# A nanobody against the putative beta-lactamase HcpC from Ruminococcus

The surface covered by the starting nanobody was a largely nonpolar patch of helices and adjoining loops, bordered by charged side chains. It belongs to the putative beta-lactamase HcpC from Ruminococcus, of which the sequence below may be a single domain. Every structure and binding outcome described here was computed, not measured.

Target sequence: MSLFDKMKKHQPPEKPNDGEFKSDVNTILHGTSVQNRKEMCELEYMKARRLLKNPTVETVARAKNIMNTLATDFDYLPAVLWMAEFSVNGVKNPEQAAMWYKKAADLGSANGASKIADILMDGRGVTRNPKLAMEYYKIAADNGIASASFALGEYYAKTGNREEAVKAYEKAVKGGYKDAEKKLAKLKKKF

Starting nanobody: QVQLQESGGGLVQAGGSLRLSCAASGSDFTMVYVGWYRQAPGKQRELVAHSLVGMPDNYADSVKGRFTISRDNAKNTVYLQMNSLKPEDTAVYYCNAIVQYPSGVMYSYWGQGTQVTVSS

This is the structural model for those sequences.
Amino acid sequence: MSLFDKMKKHQPPEKPNDGEFKSDVNTILHGTSVQNRKEMCELEYMKARRLLKNPTVETVARAKNIMNTLATDFDYLPAVLWMAEFSVNGVKNPEQAAMWYKKAADLGSANGASKIADILMDGRGVTRNPKLAMEYYKIAADNGIASASFALGEYYAKTGNREEAVKAYEKAVKGGYKDAEKKLAKLKKKF
Amino acid sequence: QVQLQESGGGLVQAGGSLRLSCAASGSDFTMVYVGWYRQAPGKQRELVAHSLVGMPDNYADSVKGRFTISRDNAKNTVYLQMNSLKPEDTAVYYCNAIVQYPSGVMYSYWGQGTQVTVSS
Repeated sequence: MSLFDKMKKHQPPEKPNDGEFKSDVNTILHGTSVQNRKEMCELEYMKARRLLKNPTVETVARAKNIMNTLATDFDYLPAVLWMAEFSVNGVKNPEQAAMWYKKAADLGSANGASKIADILMDGRGVTRNPKLAMEYYKIAADNGIASASFALGEYYAKTGNREEAVKAYEKAVKGGYKDAEKKLAKLKKKF
Repeated sequence: QVQLQESGGGLVQAGGSLRLSCAASGSDFTMVYVGWYRQAPGKQRELVAHSLVGMPDNYADSVKGRFTISRDNAKNTVYLQMNSLKPEDTAVYYCNAIVQYPSGVMYSYWGQGTQVTVSS
């Protein structure tokens, strides 16, 4: 089905002929629908987390099904992150983990961006791509992920970009990533 | 199949510490859930602490601040660090794990238990 076919099939809803029809239905429905959908997702997510408080094979399986539905069908970011972590630690499937972390990053997760960057640096479940990893690290670092600032520092230092490495390590230190202090000191000592 | 082996129990004075270990035998699985339970004579088995992938660790109110659950995924081993032990902590301690195989199938396993005795 082409884009034009989809556009042609869209028809506005028929207005009731009783005078009770709301004049700004599109704005109200879209705003209300988005907010109601988010609230429904939060309730289902909380239901899944409640199941996980009393873990059995059945409750874990049911919670996983809820999380998968929220992540795939509703793009609910907390569920996407849960599925990503479960793919790493529960299933040990790096290709699946990469998919979920990329989706989390695309949905605006700084933590997701940092995680997919790590995966791209190592080539776990995807072709190794350090240049793309740096783009994700920049997004994560700009949104307060100190370990991403450290990773940028490591990359700049390795590629001979001392000035940028110093800036990146300083940002990591400011963000509380203490391991960057030793790296920063070593880099300054060379001069 | 997976077998769980607890160790680290024994006799300890009140106020002392013990570290329990639960080692899972085998390969090609992940422990999606691990839990420590205890059962004193004549009482029902109760949850002490558990760790579930994707969730914060959780503790019974009676052990909060004194006990810590941790994992070593490379060794498929779970630990329970028990500090400031009290006589009421005396029990057989069991580990429980829910494991998942690559097929996605999950199973629950229990260890045989290790005795912890806290004397006054």

Residues are numbered sequentially along each chain, without an antibody numbering scheme. Initially, the binder's CDR1 loop lay against target Pro55, Phe86, Gly90 and Lys92. CDR2 met target Arg49, Leu52, Pro55, Phe86 and Asn89, while CDR3 covered target Thr56, Val57, Val60, Ala61 and Phe86. Each mutant was built from and compared with the reference, meaning the best design up to that point. All replacements were in the binder.

## The surface around target Pro55

The CDR1 mutant p.Tyr33Trp was predicted to bind more weakly than the starting design. Tyr33 had rested against target Pro55, a common pairing of aromatic and proline rings, but the tryptophan could not be placed with confidence. Its larger ring system may have fitted poorly there.

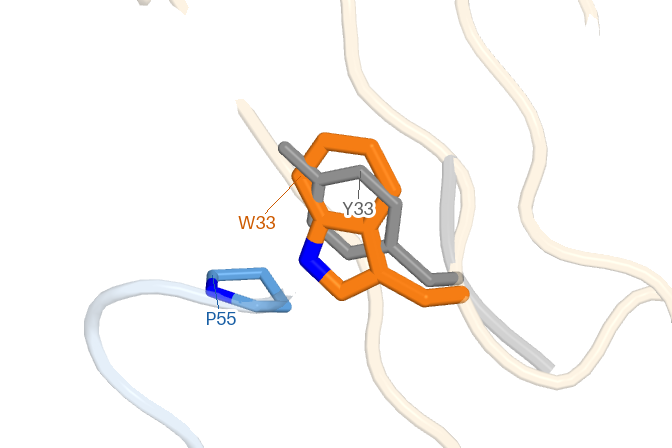
The p.Tyr33Trp replacement beside target Pro55, with the old side chain in gray, the new one in orange and target residues in blue. Here and below, any dashes link polar atoms that lie close in one sampled model; the discussion ignores those that don't recur across predictions.

Combining p.Leu52Phe/p.Ser108Asp gave a large predicted loss. Binder Leu52, in CDR2, had nestled against target Leu52 and Pro55, while Ser108, in CDR3, only grazed target Val57. The mutant yielded no reliable binding geometry. Either a bulky ring or a charge near nonpolar surface could have been responsible.

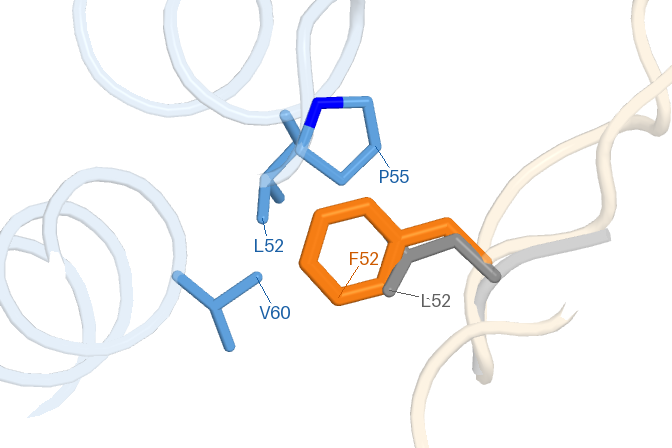
The p.Leu52Phe replacement, laid onto the earlier design's pose, with target Leu52, Pro55 and Val60.

## CDR3 and the helix from Val57 to Lys64

With p.Met106Leu/p.Tyr107Ser, the nanobody was predicted to bind more tightly, and this mutant became the reference. Leu106 covered target Val60 and Ala61 as methionine had, and position 107 remained marginal to target Val57. Nearby, binder Gln100 gained a hydrogen bond to target Lys64. The less flexible leucine may have suited this nonpolar helix face, although the two replacements were not tested separately.

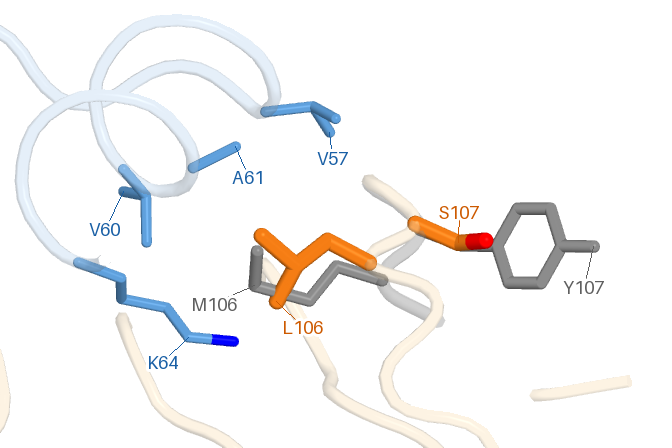
The p.Met106Leu/p.Tyr107Ser replacements with target Val57, Val60, Ala61 and Lys64.

The replacement p.Ser108Val was predicted to be harmful. Valine made fuller contact with target Val57 than serine had, so the contacts did not explain the result. Added nonpolar contact was no guarantee of a better design.

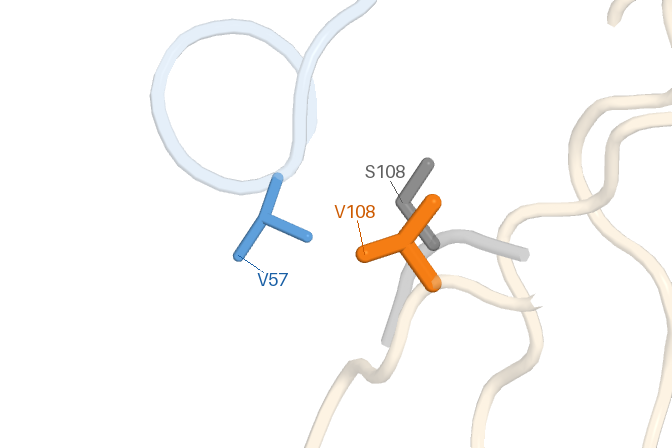
The p.Ser108Val replacement beside target Val57.

Predicted binding was essentially unchanged by p.Gly104Asn, and the reference was retained. Glycine and asparagine both only brushed target Lys64. The new amide could in principle have accepted a hydrogen bond from the lysine, but none appeared.

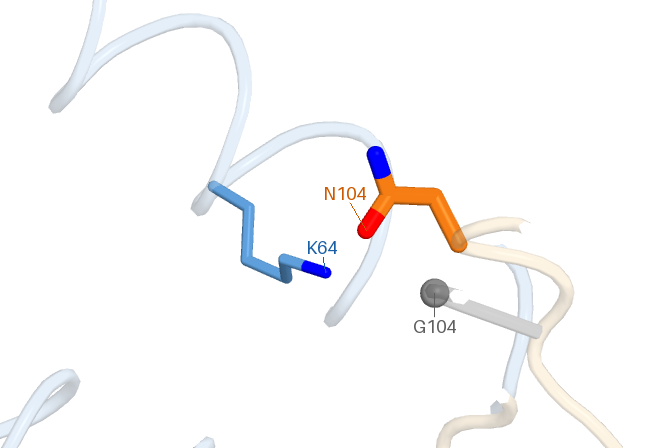
The p.Gly104Asn replacement beside target Lys64.

## CDR2 and the surface from Arg49 to Phe86

The pair p.Leu52Ile/p.Met55Glu was predicted to be harmless, but brought no gain and was not kept. Isoleucine preserved the contact with target Leu52. Glu55 lay against target Arg49 and Leu52 as methionine had, and added a salt bridge to Arg49, while binder Gln100 lost contact with target Phe86. The cost of drawing charged groups out of water may have offset the new ion pair.

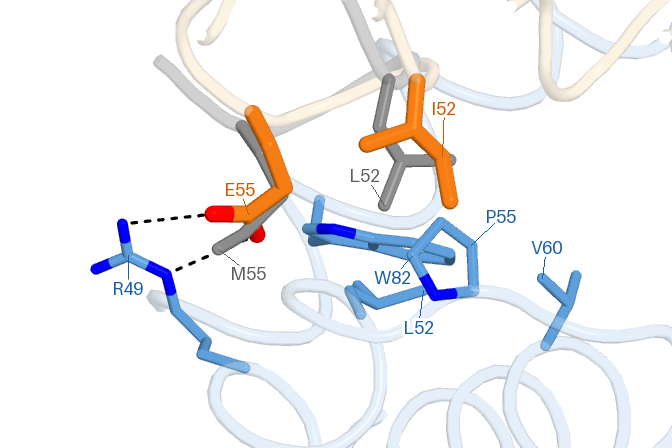
The p.Leu52Ile/p.Met55Glu replacements with target Arg49, Leu52, Pro55, Val60 and Trp82.

A predicted gain followed p.Gly54Pro, which was carried into the new reference. Glycine had scarcely reached target Arg49, Trp82 and Glu85, whereas proline sat against Trp82, Glu85 and Phe86. Binder Thr30 also gained contact with target Val91, although binder Val53 and Gln100 lost theirs with Phe86. A compact nonpolar side chain probably filled space beside the two aromatic rings that glycine had left empty.

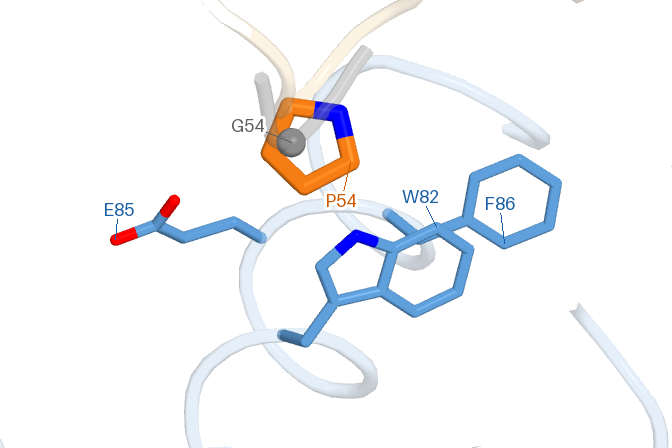
The p.Gly54Pro replacement with target Trp82, Glu85 and Phe86.

## The CDR2 and CDR3 contacts flanking target Val60

By the model, p.Gln100Gly/p.Leu106Ile was much less likely to bind. Glycine could not supply the side-chain hydrogen bond to target Lys64 and merely skimmed target Gly90 and Val91. Leu106 had been seated on target Val57, Val60 and Ala61 in the reference, but isoleucine made only glancing contact with these and Phe86. A polar link and nonpolar packing were thus lost together, and their shares of the effect could not be separated.

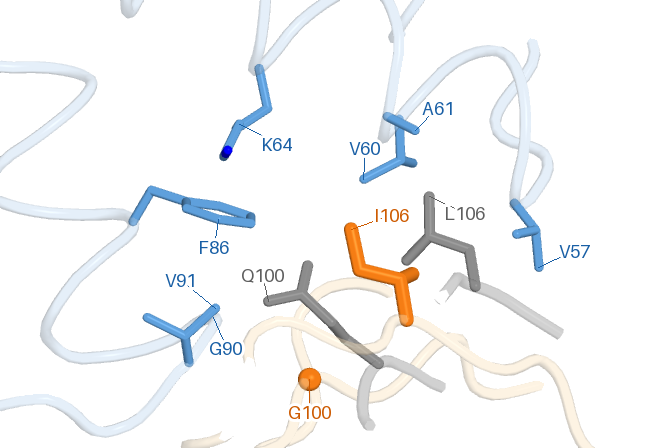
The p.Gln100Gly/p.Leu106Ile replacements with target Val57, Val60, Ala61, Lys64, Phe86, Gly90 and Val91.

The mutant p.Pro54Ala was predicted to bind about as well as the reference, which kept its proline. Alanine still met target Trp82 and Glu85 but no longer Phe86. Neighboring binder Val53 took up contacts with target Phe86 and Gly90, while binder Leu52 lost target Pro55. This suggested that a methyl group was enough at position 54 and that proline's ring was not essential.

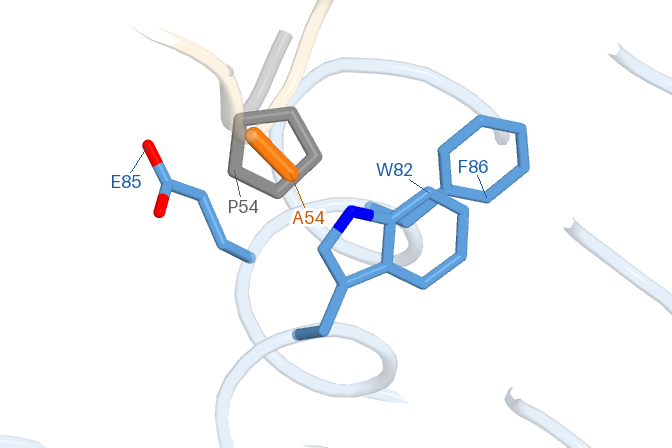
The p.Pro54Ala replacement with target Trp82, Glu85 and Phe86.

Introducing p.Ile98Trp into CDR3 was predicted to be very harmful. Ile98 had fitted against target Pro55, Thr56 and Val57, where a loop runs into a helix. With tryptophan, the model found no dependable arrangement of the complex. The site probably lacked room for a broad, rigid indole.

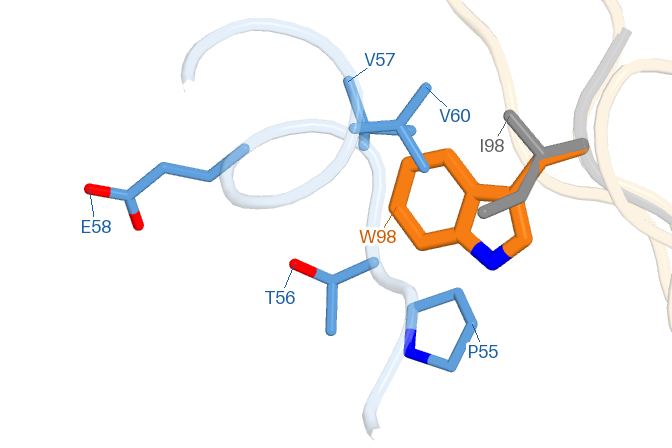
The p.Ile98Trp replacement, laid onto the earlier design's pose, with target Pro55, Thr56, Val57, Glu58 and Val60.

## The aromatic patch and its neighboring surfaces

For p.Thr30His/p.Pro54Val, there was no appreciable predicted change, and neither replacement was kept. In CDR1, His30 retained threonine's contact with target Val91, hydrogen-bonded to that residue's backbone and reached target Lys92. Val54 covered target Trp82, Glu85 and Phe86 as proline had. Binder Val53 gained target Phe86 and Gly90, and binder Gln100 gained Val91. Valine appeared to be another acceptable compact residue at position 54, but the extra contacts brought no predicted advantage.

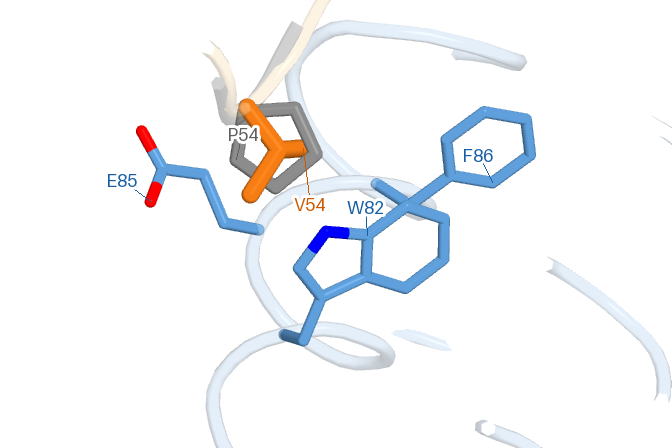
The p.Pro54Val replacement with target Trp82, Glu85 and Phe86.

The mutant p.Pro54Ser/p.Leu106Val was predicted to bind far more weakly. The former contacts of Pro54 with the aromatic patch and of Leu106 with target Val57, Val60 and Ala61 gave way to a complex too uncertain to interpret. A hydroxyl may have been unwelcome beside the aromatic rings, or valine too short to cover the helix, or both.

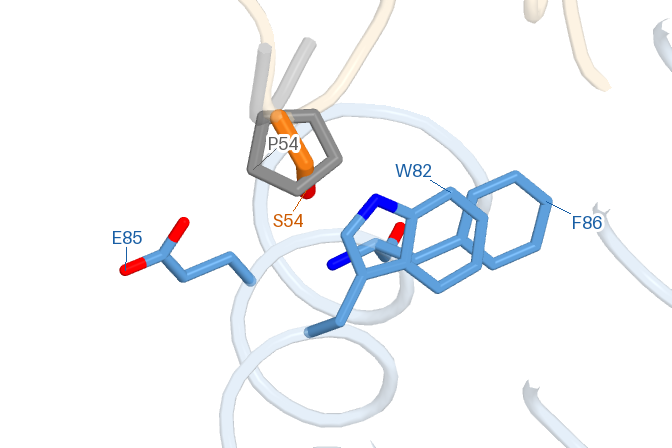
The p.Pro54Ser replacement with target Trp82, Glu85 and Phe86.

A large predicted loss accompanied p.Pro54Met/p.Leu106Tyr. Met54 touched target Trp82 and Glu85 but not Phe86, a contact that alanine had given up without predicted harm. Tyr106 lay on the same target residues as leucine, yet the hydrogen bond from binder Gln100 to target Lys64 disappeared. Extra bulk at either position may have shifted the loops.

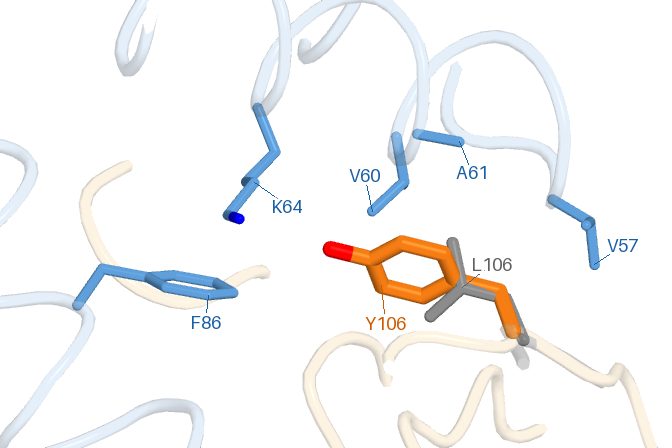
The p.Leu106Tyr replacement with target Val57, Val60, Ala61, Lys64 and Phe86.

## The Val91 edge and the CDR3 footprint

The combination p.Thr30Ser/p.Pro102Ser was more likely to bind, by the model, and became the reference. Ser30 kept the contact with target Val91 and added a hydrogen bond to its backbone. Position 102, in CDR3, had no stable target contact before or after. Binder Gln100 gained target Val91, while Leu106 lost target Val57. Because His30 had also bonded to that backbone without a predicted gain, the bond alone was an incomplete explanation. Serine's small size or a freer CDR3 may have contributed.

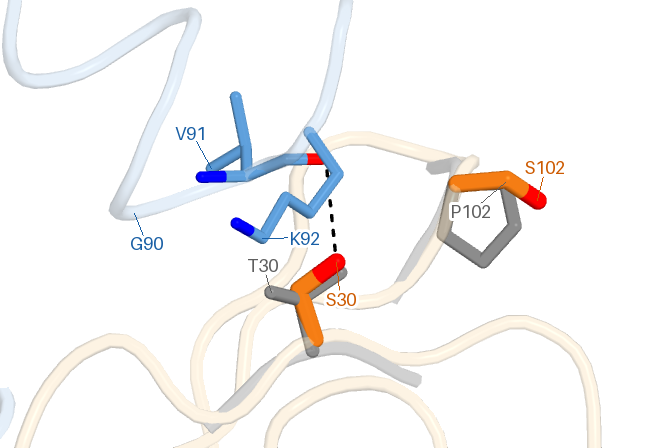
The p.Thr30Ser/p.Pro102Ser replacements with target Gly90, Val91 and Lys92.

The isomer exchange p.Ile98Leu/p.Leu106Ile was predicted to bind more weakly and was not adopted. Leu98 kept target Pro55, Thr56 and Val57 and also reached Val60. Ile106 retained target Ala61 but traded Val60 for Val57. Since size and polarity were unchanged, side-chain branching was the likely cause, though the position responsible remained unresolved.

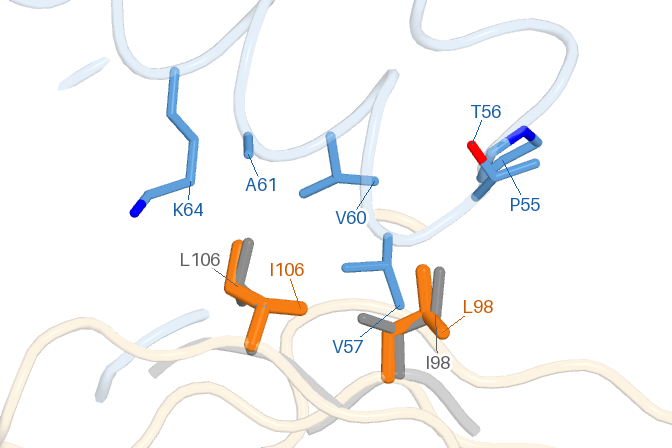
The p.Ile98Leu/p.Leu106Ile replacements with target Pro55, Thr56, Val57, Val60, Ala61 and Lys64.

## The interface as a whole

The best design carried p.Thr30Ser/p.Gly54Pro/p.Pro102Ser/p.Met106Leu/p.Tyr107Ser. It was predicted to bind far more tightly than the starting nanobody, although confidence in its modelled interface was only moderate.

Best design: QVQLQESGGGLVQAGGSLRLSCAASGSDFSMVYVGWYRQAPGKQRELVAHSLVPMPDNYADSVKGRFTISRDNAKNTVYLQMNSLKPEDTAVYYCNAIVQYSSGVLSSYWGQGTQVTVSS

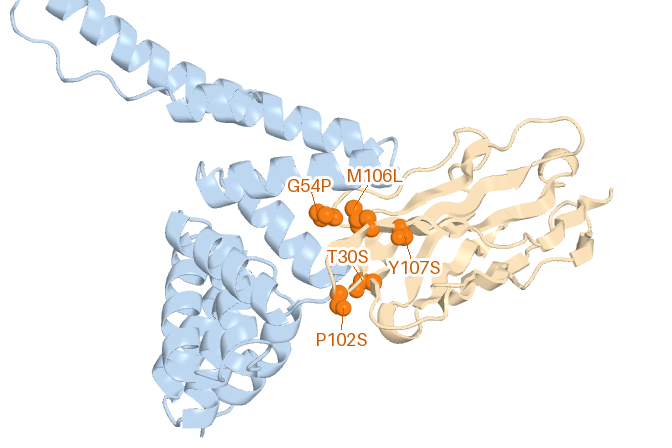
The whole final complex, with the target in pale blue, the binder in pale orange and side chains that differ from the start as orange spheres.

For this target, the predictions favored closely fitted nonpolar side chains supported by polar links at the edges. In CDR3, they preferred Ile98 against target Pro55, Thr56 and Val57, and Leu106 against target Val60 and Ala61. Every mutant that replaced Leu106 was predicted to bind more weakly, though each carried a second replacement. In CDR2, position 54 suited a compact nonpolar residue against target Trp82, Glu85 and Phe86: proline, with alanine and apparently valine comparable. Binder Tyr33 and Leu52 covered target Pro55, and isoleucine at 52 was tolerated together with glutamate at 55.

The favored polar links joined binder Gln100 to target Lys64 and binder Ser30 to the backbone of target Val91. The predictions argued against tryptophan at 33 or 98 and valine at 108. Less conclusively, because they occurred only in pairs, they disfavored phenylalanine at 52, serine or methionine at 54, glycine at 100 and aspartate at 108. Overall, they favored matching side-chain shape to the surface over simply adding bulk, charge pairs or contacts.